Side-chain edits in a minibinder against a GGDEF domain-containing protein

The target is a GGDEF domain-containing protein from an Actinomycetes bacterium.

Target sequence: MGNSHTPSTSAEASVVAPLIPRVQPELAQWKVFLHAEDRRSAEFHFALAIVTIGLHRSGDLDAACVLLDHELRPTDHVGILCADELSVLLSPVESIQHAQNLVRRLDAAFDHVAIDTHIGWAMRNDGHGLFHAAARADAAMLTAKGHGNLAPDLPKR

Starting binder, 67 residues: MKFSRSFLVFALLAIAAAYLEKSGDGESDEDFFEFAEKAEDKLEKIIEKHGEKFEDFDDLYDFFREQ

A model of the two together, with the target as the first chain:
């Protein structure tokens, strides 16, 4: 049975809405989170960007997460892919330029605190979805590290 | 050439999503990941065997999507 609308009840219902933790600590959880966000982006038509951050030193992982918590918007999320790789979902983004500006700010922030990184990123494309963008971002990050020819250039967003 | 583990995982999930989109299935998380898990070993072997032959991720993705 549907419920009647009441401003106070709506505000309290918003408080009960699920809170997704900023950091998803394992790849298994990150995959599930991304799948859900992919479906929401498709349904509600807002843009997403995925960023992959490779750390030169795995010992910087905790510091990198602290920095990301300070630099990211409340709606952005972080996935720990492994000891030296982080993923960021930028949600929402208004345009590719907006996403690029956010990524440049992250890069500058890491540089400012002397955390050595390689960064790749990609926009979600409706025709390909969010996992495609995540793979593209990973490939771009690997290209920045000078790894192989599998993805010599980041495909268009 | 080496691939990161996360790249392989995301590439496989992207391929799984493309296959399920063609059928119109995969509405729940369980259906999607169940399909991806069943295909995982086969796709990983193909990527490891042939991954160096593809020029970029788009070539790899298009190869599997056109199968």
């Amino acid at each position: 049975m549907g419920n009647s609308h009441t401003p106070s009840t709506s505000a309290e219902a918003s408080v009960v809405a699920p809170l997704i933790p900023r950091v998803q600590p394992e790849l298994a959880q990150w995959k599930v989170f991304l799948h859900a966000e992919d479906r929401r982006s498709a349904e509600f038509h807002f843009a997403l960007a995925i960023v992959t951050i490779g750390l030169h030193r795995s010992g910087d992982l905790d510091a990198a997460c602290v920095l990301l918590d300070h630099e990211l918007r409340p709606t952005d999320h972080v996935g720990i892919l492994c000891a030296d790789e982080l993923s960021v979902l930028l949600s929402p983004v208004e345009s590719i330029q907006h996403a690029q500006n956010l990524v440049r700010r992250l890069d500058a922030a890491f540089d400012h605190v002397a955390i050595d990184t390689h960064i790749g990123w990609a926009m979600r494309n409706d025709g390909h979805g969010l996992f495609h963008a995540a793979a593209r971002a990973d490939a771009a990050m690997l290209t920045a590290k000078g790894h192989g020819n599998l993805a010599p250039d980041l495909p268009k967003r | 050439m080496k691939f990161s583990r996360s790249f392989l995982v995301f590439a496989l999930l992207a391929i799984a999503a493309a296959y399920l989109e063609k059928s119109g299935d995969g509405e729940s998380d369980e259906d999607f990941f169940e399909f991806a898990e069943k295909a995982e070993d086969k796709l990983e072997k193909i990527i490891e065997k042939h991954g160096e032959k593809f020029e970029d991720f788009d070539d790899l993705y298009d190869f599997f999507r056109e199968q």

All structures and binding effects here are computed predictions, not measurements.

The binder with S4H, F7W and Y61Q is predicted to fall far short of the starting design, the initial running best. H4 adds a hydrogen bond to target E85, but W7, in helix 1, gives up target A139. In helix 3, Q61 leaves target H128 and H132, where the tyrosine lay. The binder's V9 and F10 also lose target L27, so the added bond probably cannot offset the lost packing.

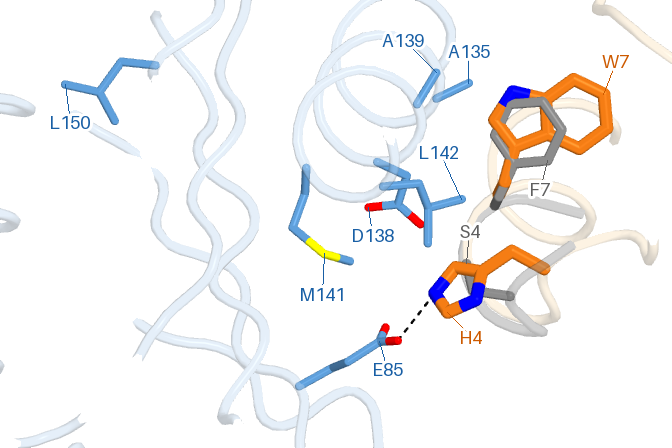
F7W and S4H near target E85, D138 and L142, with old side chains gray, new ones orange and target residues blue. Dashes in these pictures mark polar contacts in a single prediction; the text follows the consensus of the predictions, so the two can differ.

The F10L, L13E and F57T change seems to hurt modelled binding severely, leaving no reliable placement for the binder. In the running best, the binder's F10 fills a largely nonpolar pocket of target L27, W30, L34, L81, A134 and A135. Its L13 meets target K31 and F131, and its F57 meets target H132 and A135. Shrinking both rings while adding a charge plausibly removes too much hydrophobic contact.

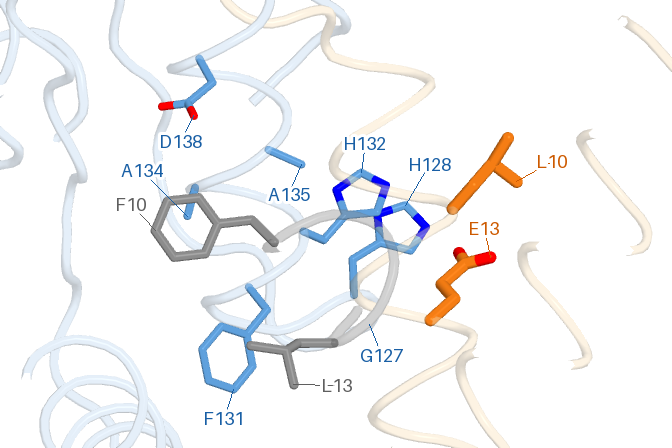
F10L and L13E, laid onto the earlier pose, near target F131, A134 and A135.

Applied to the running best, F3Y with F33L strongly disfavors predicted binding. Y3, in the opening loop, only grazes target L142. In helix 2, F33 rested against target K31, V32 and H35, and leucine no longer reaches H35. The binder shifts, gaining hydrogen bonds to target D138 and H132 while its F10 loses target L27 and D138.

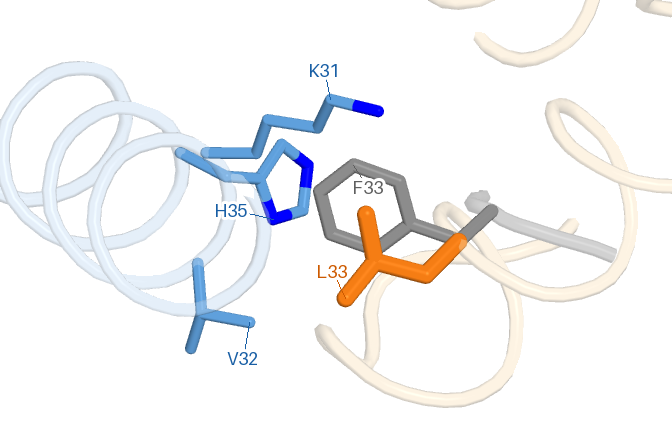
F33L beside target K31, V32 and H35.

For binding to the target, combining F10W, F33T and F57N is predicted to be very harmful. No dependable pose emerges. Tryptophan may crowd the pocket, while threonine and asparagine replace broad aromatic faces with small polar groups, but these effects cannot be separated.

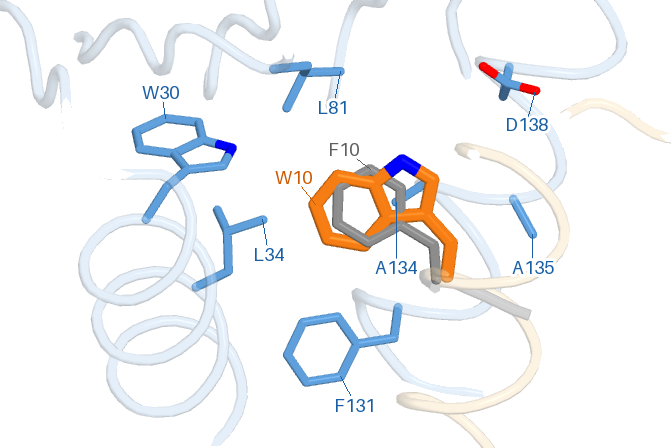
F10W among target W30, L34, L81 and F131.

The binder with F10M, F32I and F57L is expected to underperform the running best. M10 touches target L34, F131, A134 and A135 but misses L27, W30 and L81, suggesting that a flexible chain fills the pocket less fully than a ring. I32, in helix 2, keeps target H35 and F131, and L57 keeps target H132 and A135. The salt bridge from binder D58 to target R136 disappears.

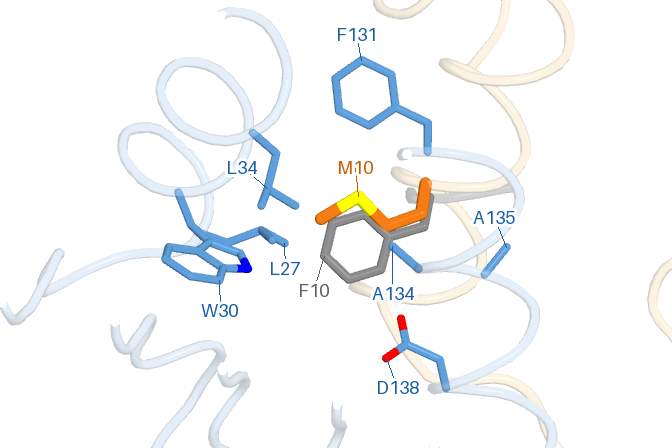
F10M near target L27, W30, L34 and F131.

The F10A, F32Q and F33Y change seems to do great damage to predicted binding, and the binder cannot be placed with confidence. Alanine would leave the pocket mostly empty, a likely cost, though the added polarity at binder positions 32 and 33, beside target H35, may contribute.

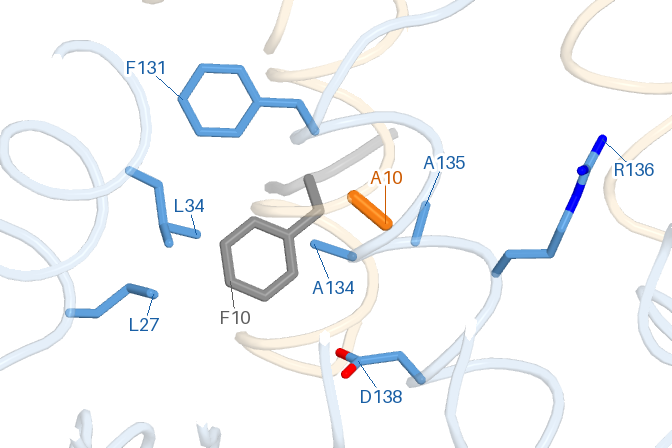
F10A, laid onto the earlier pose, near target L27, L34 and F131.

Applied to the running best, F7M with F33W is roughly binding-neutral in the prediction. M7 retains target A135, D138 and A139, along with a backbone hydrogen bond to D138 that requires no particular side chain. W33 covers target K31, V32 and H35 as phenylalanine did. Binder S6 loses its hydrogen bond to target E85 with little apparent cost. These edits are not carried forward.

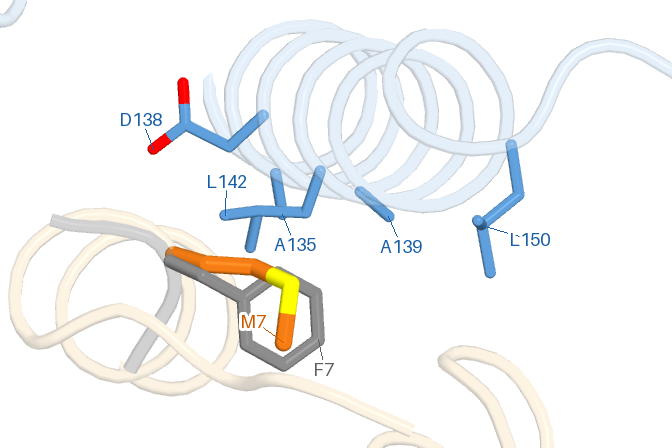
F7M beside target A135, D138 and A139.

For computed binding, the set M1F, A11W and E27H is very harmful. Binder position 1 has no lasting contact before or after, and W11 in helix 1 only brushes target A135, as alanine did. H27 loses the loop glutamate's faint contact with target R39. The binder shifts, but these small contact changes do not explain so large a drop.

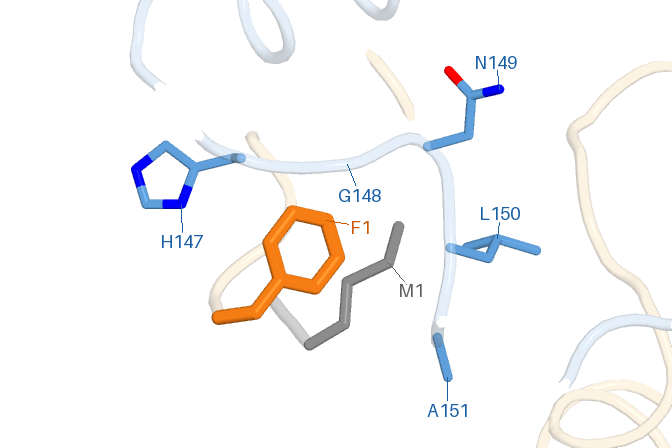
M1F near target H147, N149 and L150.

The binder with D29Y and F33T is predicted to trail the running best by a wide margin. D29, in helix 2, made a hydrogen bond to target H35 and a salt bridge to R39. Y29 trades these for contact with target K31, V32 and H35, the patch that T33 vacates. Binder F10 also loses target L27 and W30, so a ring at 29 apparently cannot stand in for one at 33.

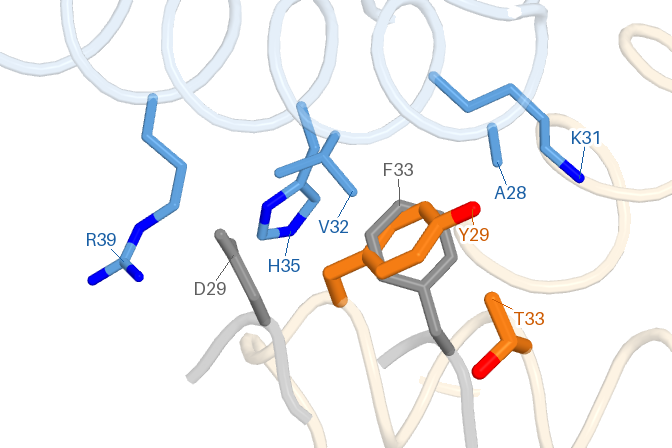
D29Y and F33T beside target K31, V32, H35 and R39.

The S6I and A14S change, both in helix 1, seems to help predicted binding. I6 gives up serine's hydrogen bonds to target E85 and D138 and lies against L81 and E85, while binder S4 picks up a hydrogen bond to D138. S14 keeps alanine's contacts with target F131 and H132. More nonpolar surface against L81 is a plausible reason, though neither edit is tested alone. This variant becomes the running best.

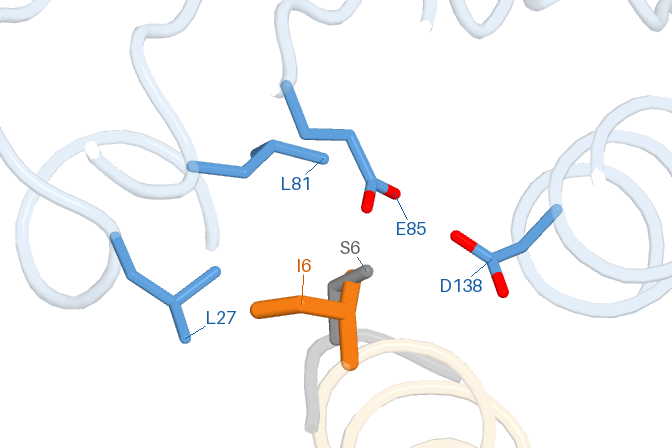
S6I near target L81, E85 and D138.

Applied to the running best, D29I, K45D and F57Y strongly disfavor modelled binding. I29 still touches target H35 but cannot form aspartate's polar bonds. Binder position 45, in helix 2, stays off the target. Y57 keeps target H132 and A135 but loses R136, which F57 reaches in the running best.

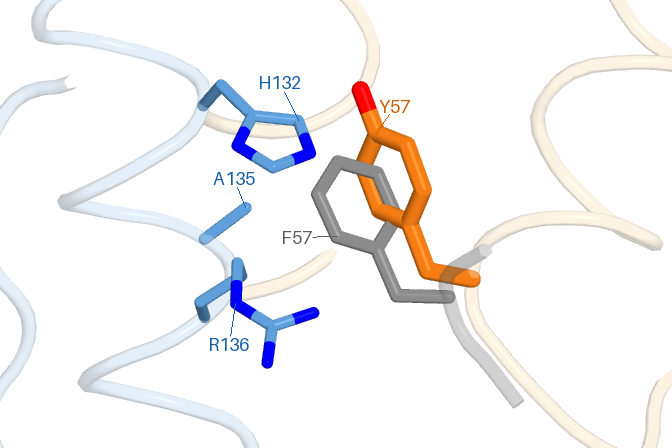
F57Y beside target H132, A135 and R136.

For binding to the target, F57L with Y61F is predicted to be harmful. L57 falls short of target R136, and F61 keeps target H128 but loses H132. Binder F7 also loses its packing against target D138. Even conservative swaps appear able to thin the contact made by helix 3.

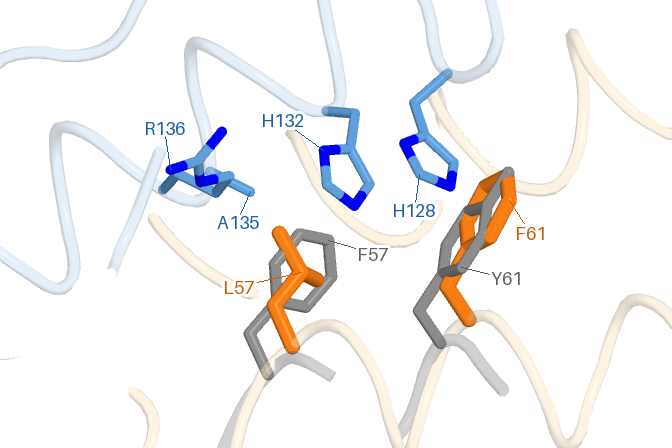
F57L and Y61F near target H128, H132, A135 and R136.

The binder with A17S, D29I and F57Y is expected to bind far less well than the running best. S17 just grazes target D38, and I29 exchanges aspartate's polar bonds for contact with target V32 and H35. Y57 keeps all of phenylalanine's partners this time, so losing target R136 cannot explain both poor results. Suspicion falls on the shared edits, D29I and F57Y, without separating them.

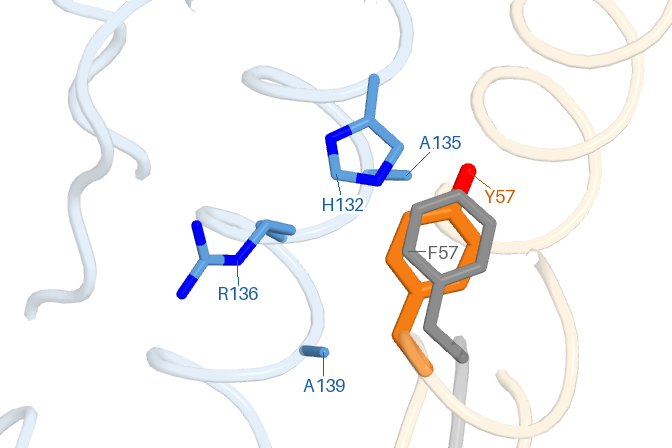
F57Y near target H132, A135, R136 and A139.

The F10L and F33H change seems to weaken predicted binding greatly. L10 touches target A134, A135 and D138 but abandons L27, W30, L81 and F131. H33 holds only target V32, and binder F7 loses its backbone bond to target D138. Leucine looks too small for the pocket, and histidine perhaps too polar for its patch.

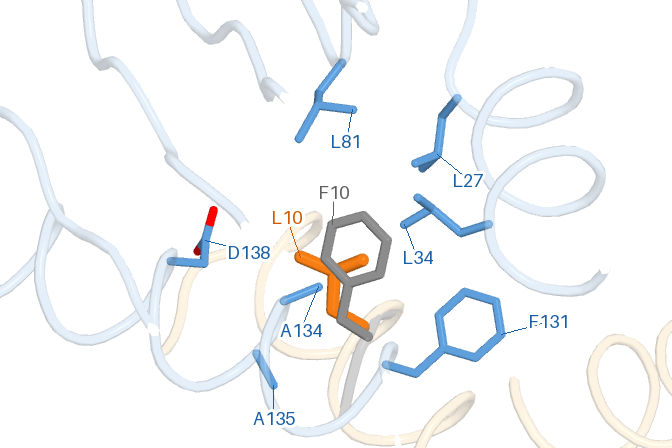
F10L near target L27, L81, F131 and A135.

Applied to the running best, V9I with F33Q sharply disfavors computed binding. I9, in helix 1, only skims target L27 and K31, whereas valine sat against L27. Q33 keeps just target V32. New contacts form elsewhere, but binder F10 loses target L27 and W30, as it did in the variant with D29Y and F33T. The ring at 33 may help keep helix 1 seated.

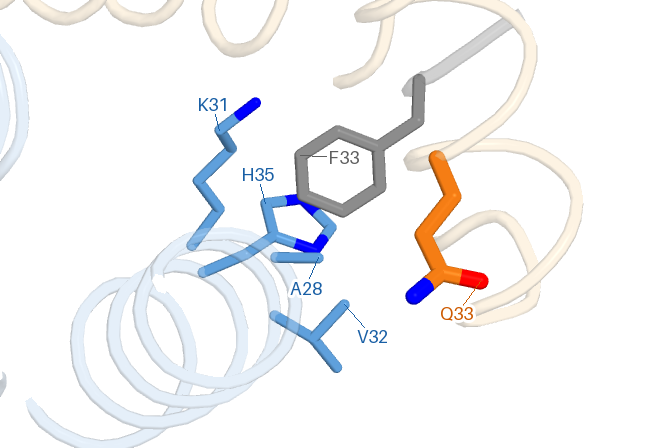
F33Q beside target K31, V32 and H35.

For binding to the target, F32M with Y61S is expected to be harmful. M32 preserves the contacts with target H35 and F131, but S61 leaves target H128 and H132. The binder shifts and its D58 loses the salt bridge to target R136, which suggests that the cost lies in helix 3.

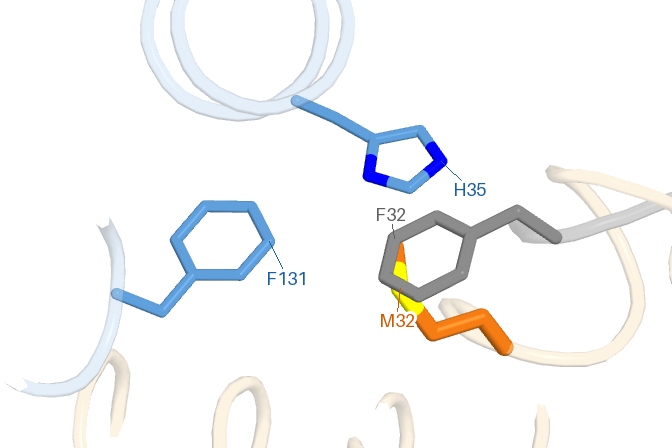
F32M beside target H35 and F131.

The binder with R5A and I6L is predicted to underperform the running best. A5 drops arginine's slight contact with target L27. L6 keeps target L81 and E85 and adds L27, while binder F10 loses target F131. Leucine's different branching may nudge the neighboring ring, though the contacts give no clear explanation.

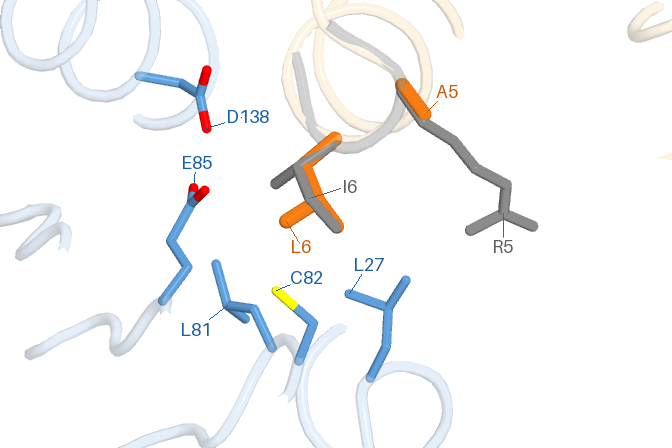
I6L and R5A near target L27, L81 and E85.

The D29I, F32L and Y61L change seems to improve predicted binding. I29 and L32 both rest on target H35, giving up the bridge to R39 and the contact with F131 respectively, and L61 only brushes target H132. Binder F33 loses target H35. The binder shifts, however: its E27 now forms the salt bridge to target R39, its D58 hydrogen-bonds to target H132, and its K2 reaches target L142. The gain may come from this repositioning, with no single edit to credit. D29I is evidently tolerable here, which makes F57Y the likelier liability earlier. This variant becomes the running best.

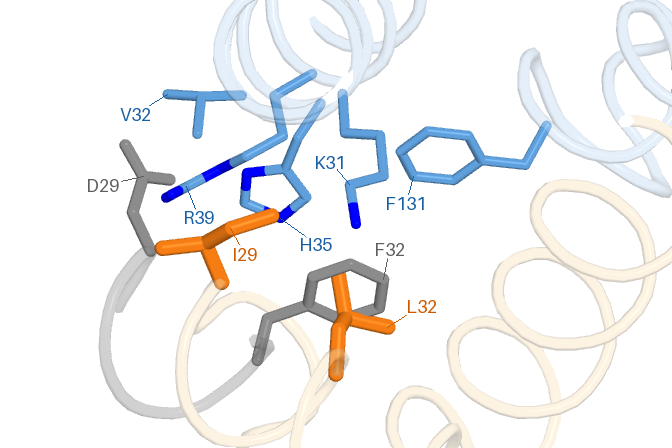
D29I and F32L near target H35, R39 and F131.

The best design overall carries S6I, A14S, D29I, F32L and Y61L. It is predicted to bind far better than the start, and its modelled interface is confident.

Final sequence: MKFSRIFLVFALLSIAAAYLEKSGDGESIEDLFEFAEKAEDKLEKIIEKHGEKFEDFDDLLDFFREQ

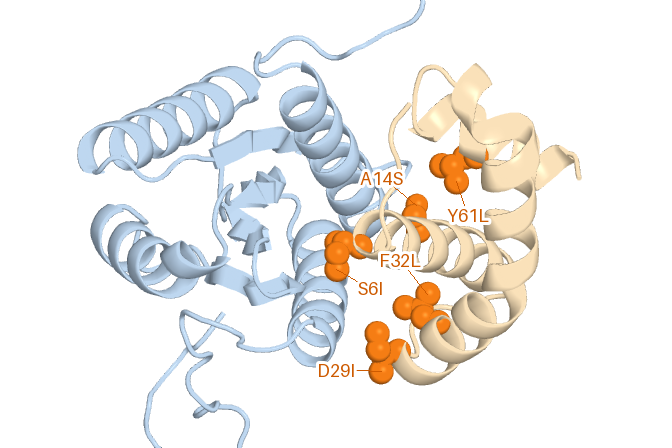
The final complex, with the target pale blue, the binder pale orange and side chains that differ from the start as orange spheres.

The predictions favor a binder built around phenylalanines: F10 in the pocket of target W30, L81, F131, A134 and A135, F33 against target K31 and V32, and F57 against target H132, A135 and R136. Every variant replacing F10 or F57 does worse, though always alongside other edits. Position 33 tolerates tryptophan, and position 7, over target A135 and A139, tolerates methionine in the same variant.

Around this core, the predictions favor isoleucine at binder position 6 against target L81 and, as a set, aliphatic residues at 29, 32 and 61, the first two on target H35. The best design also keeps V9 and L13 against target K31 and supplies polar partners at the rim: E27 for target R39, D58 for target R136 and H132, and S4 and the F7 backbone for target D138. They disfavor resizing the side chain at 10, placing small or polar residues at 33 or 57, and gaining peripheral contacts while the central pocket loosens.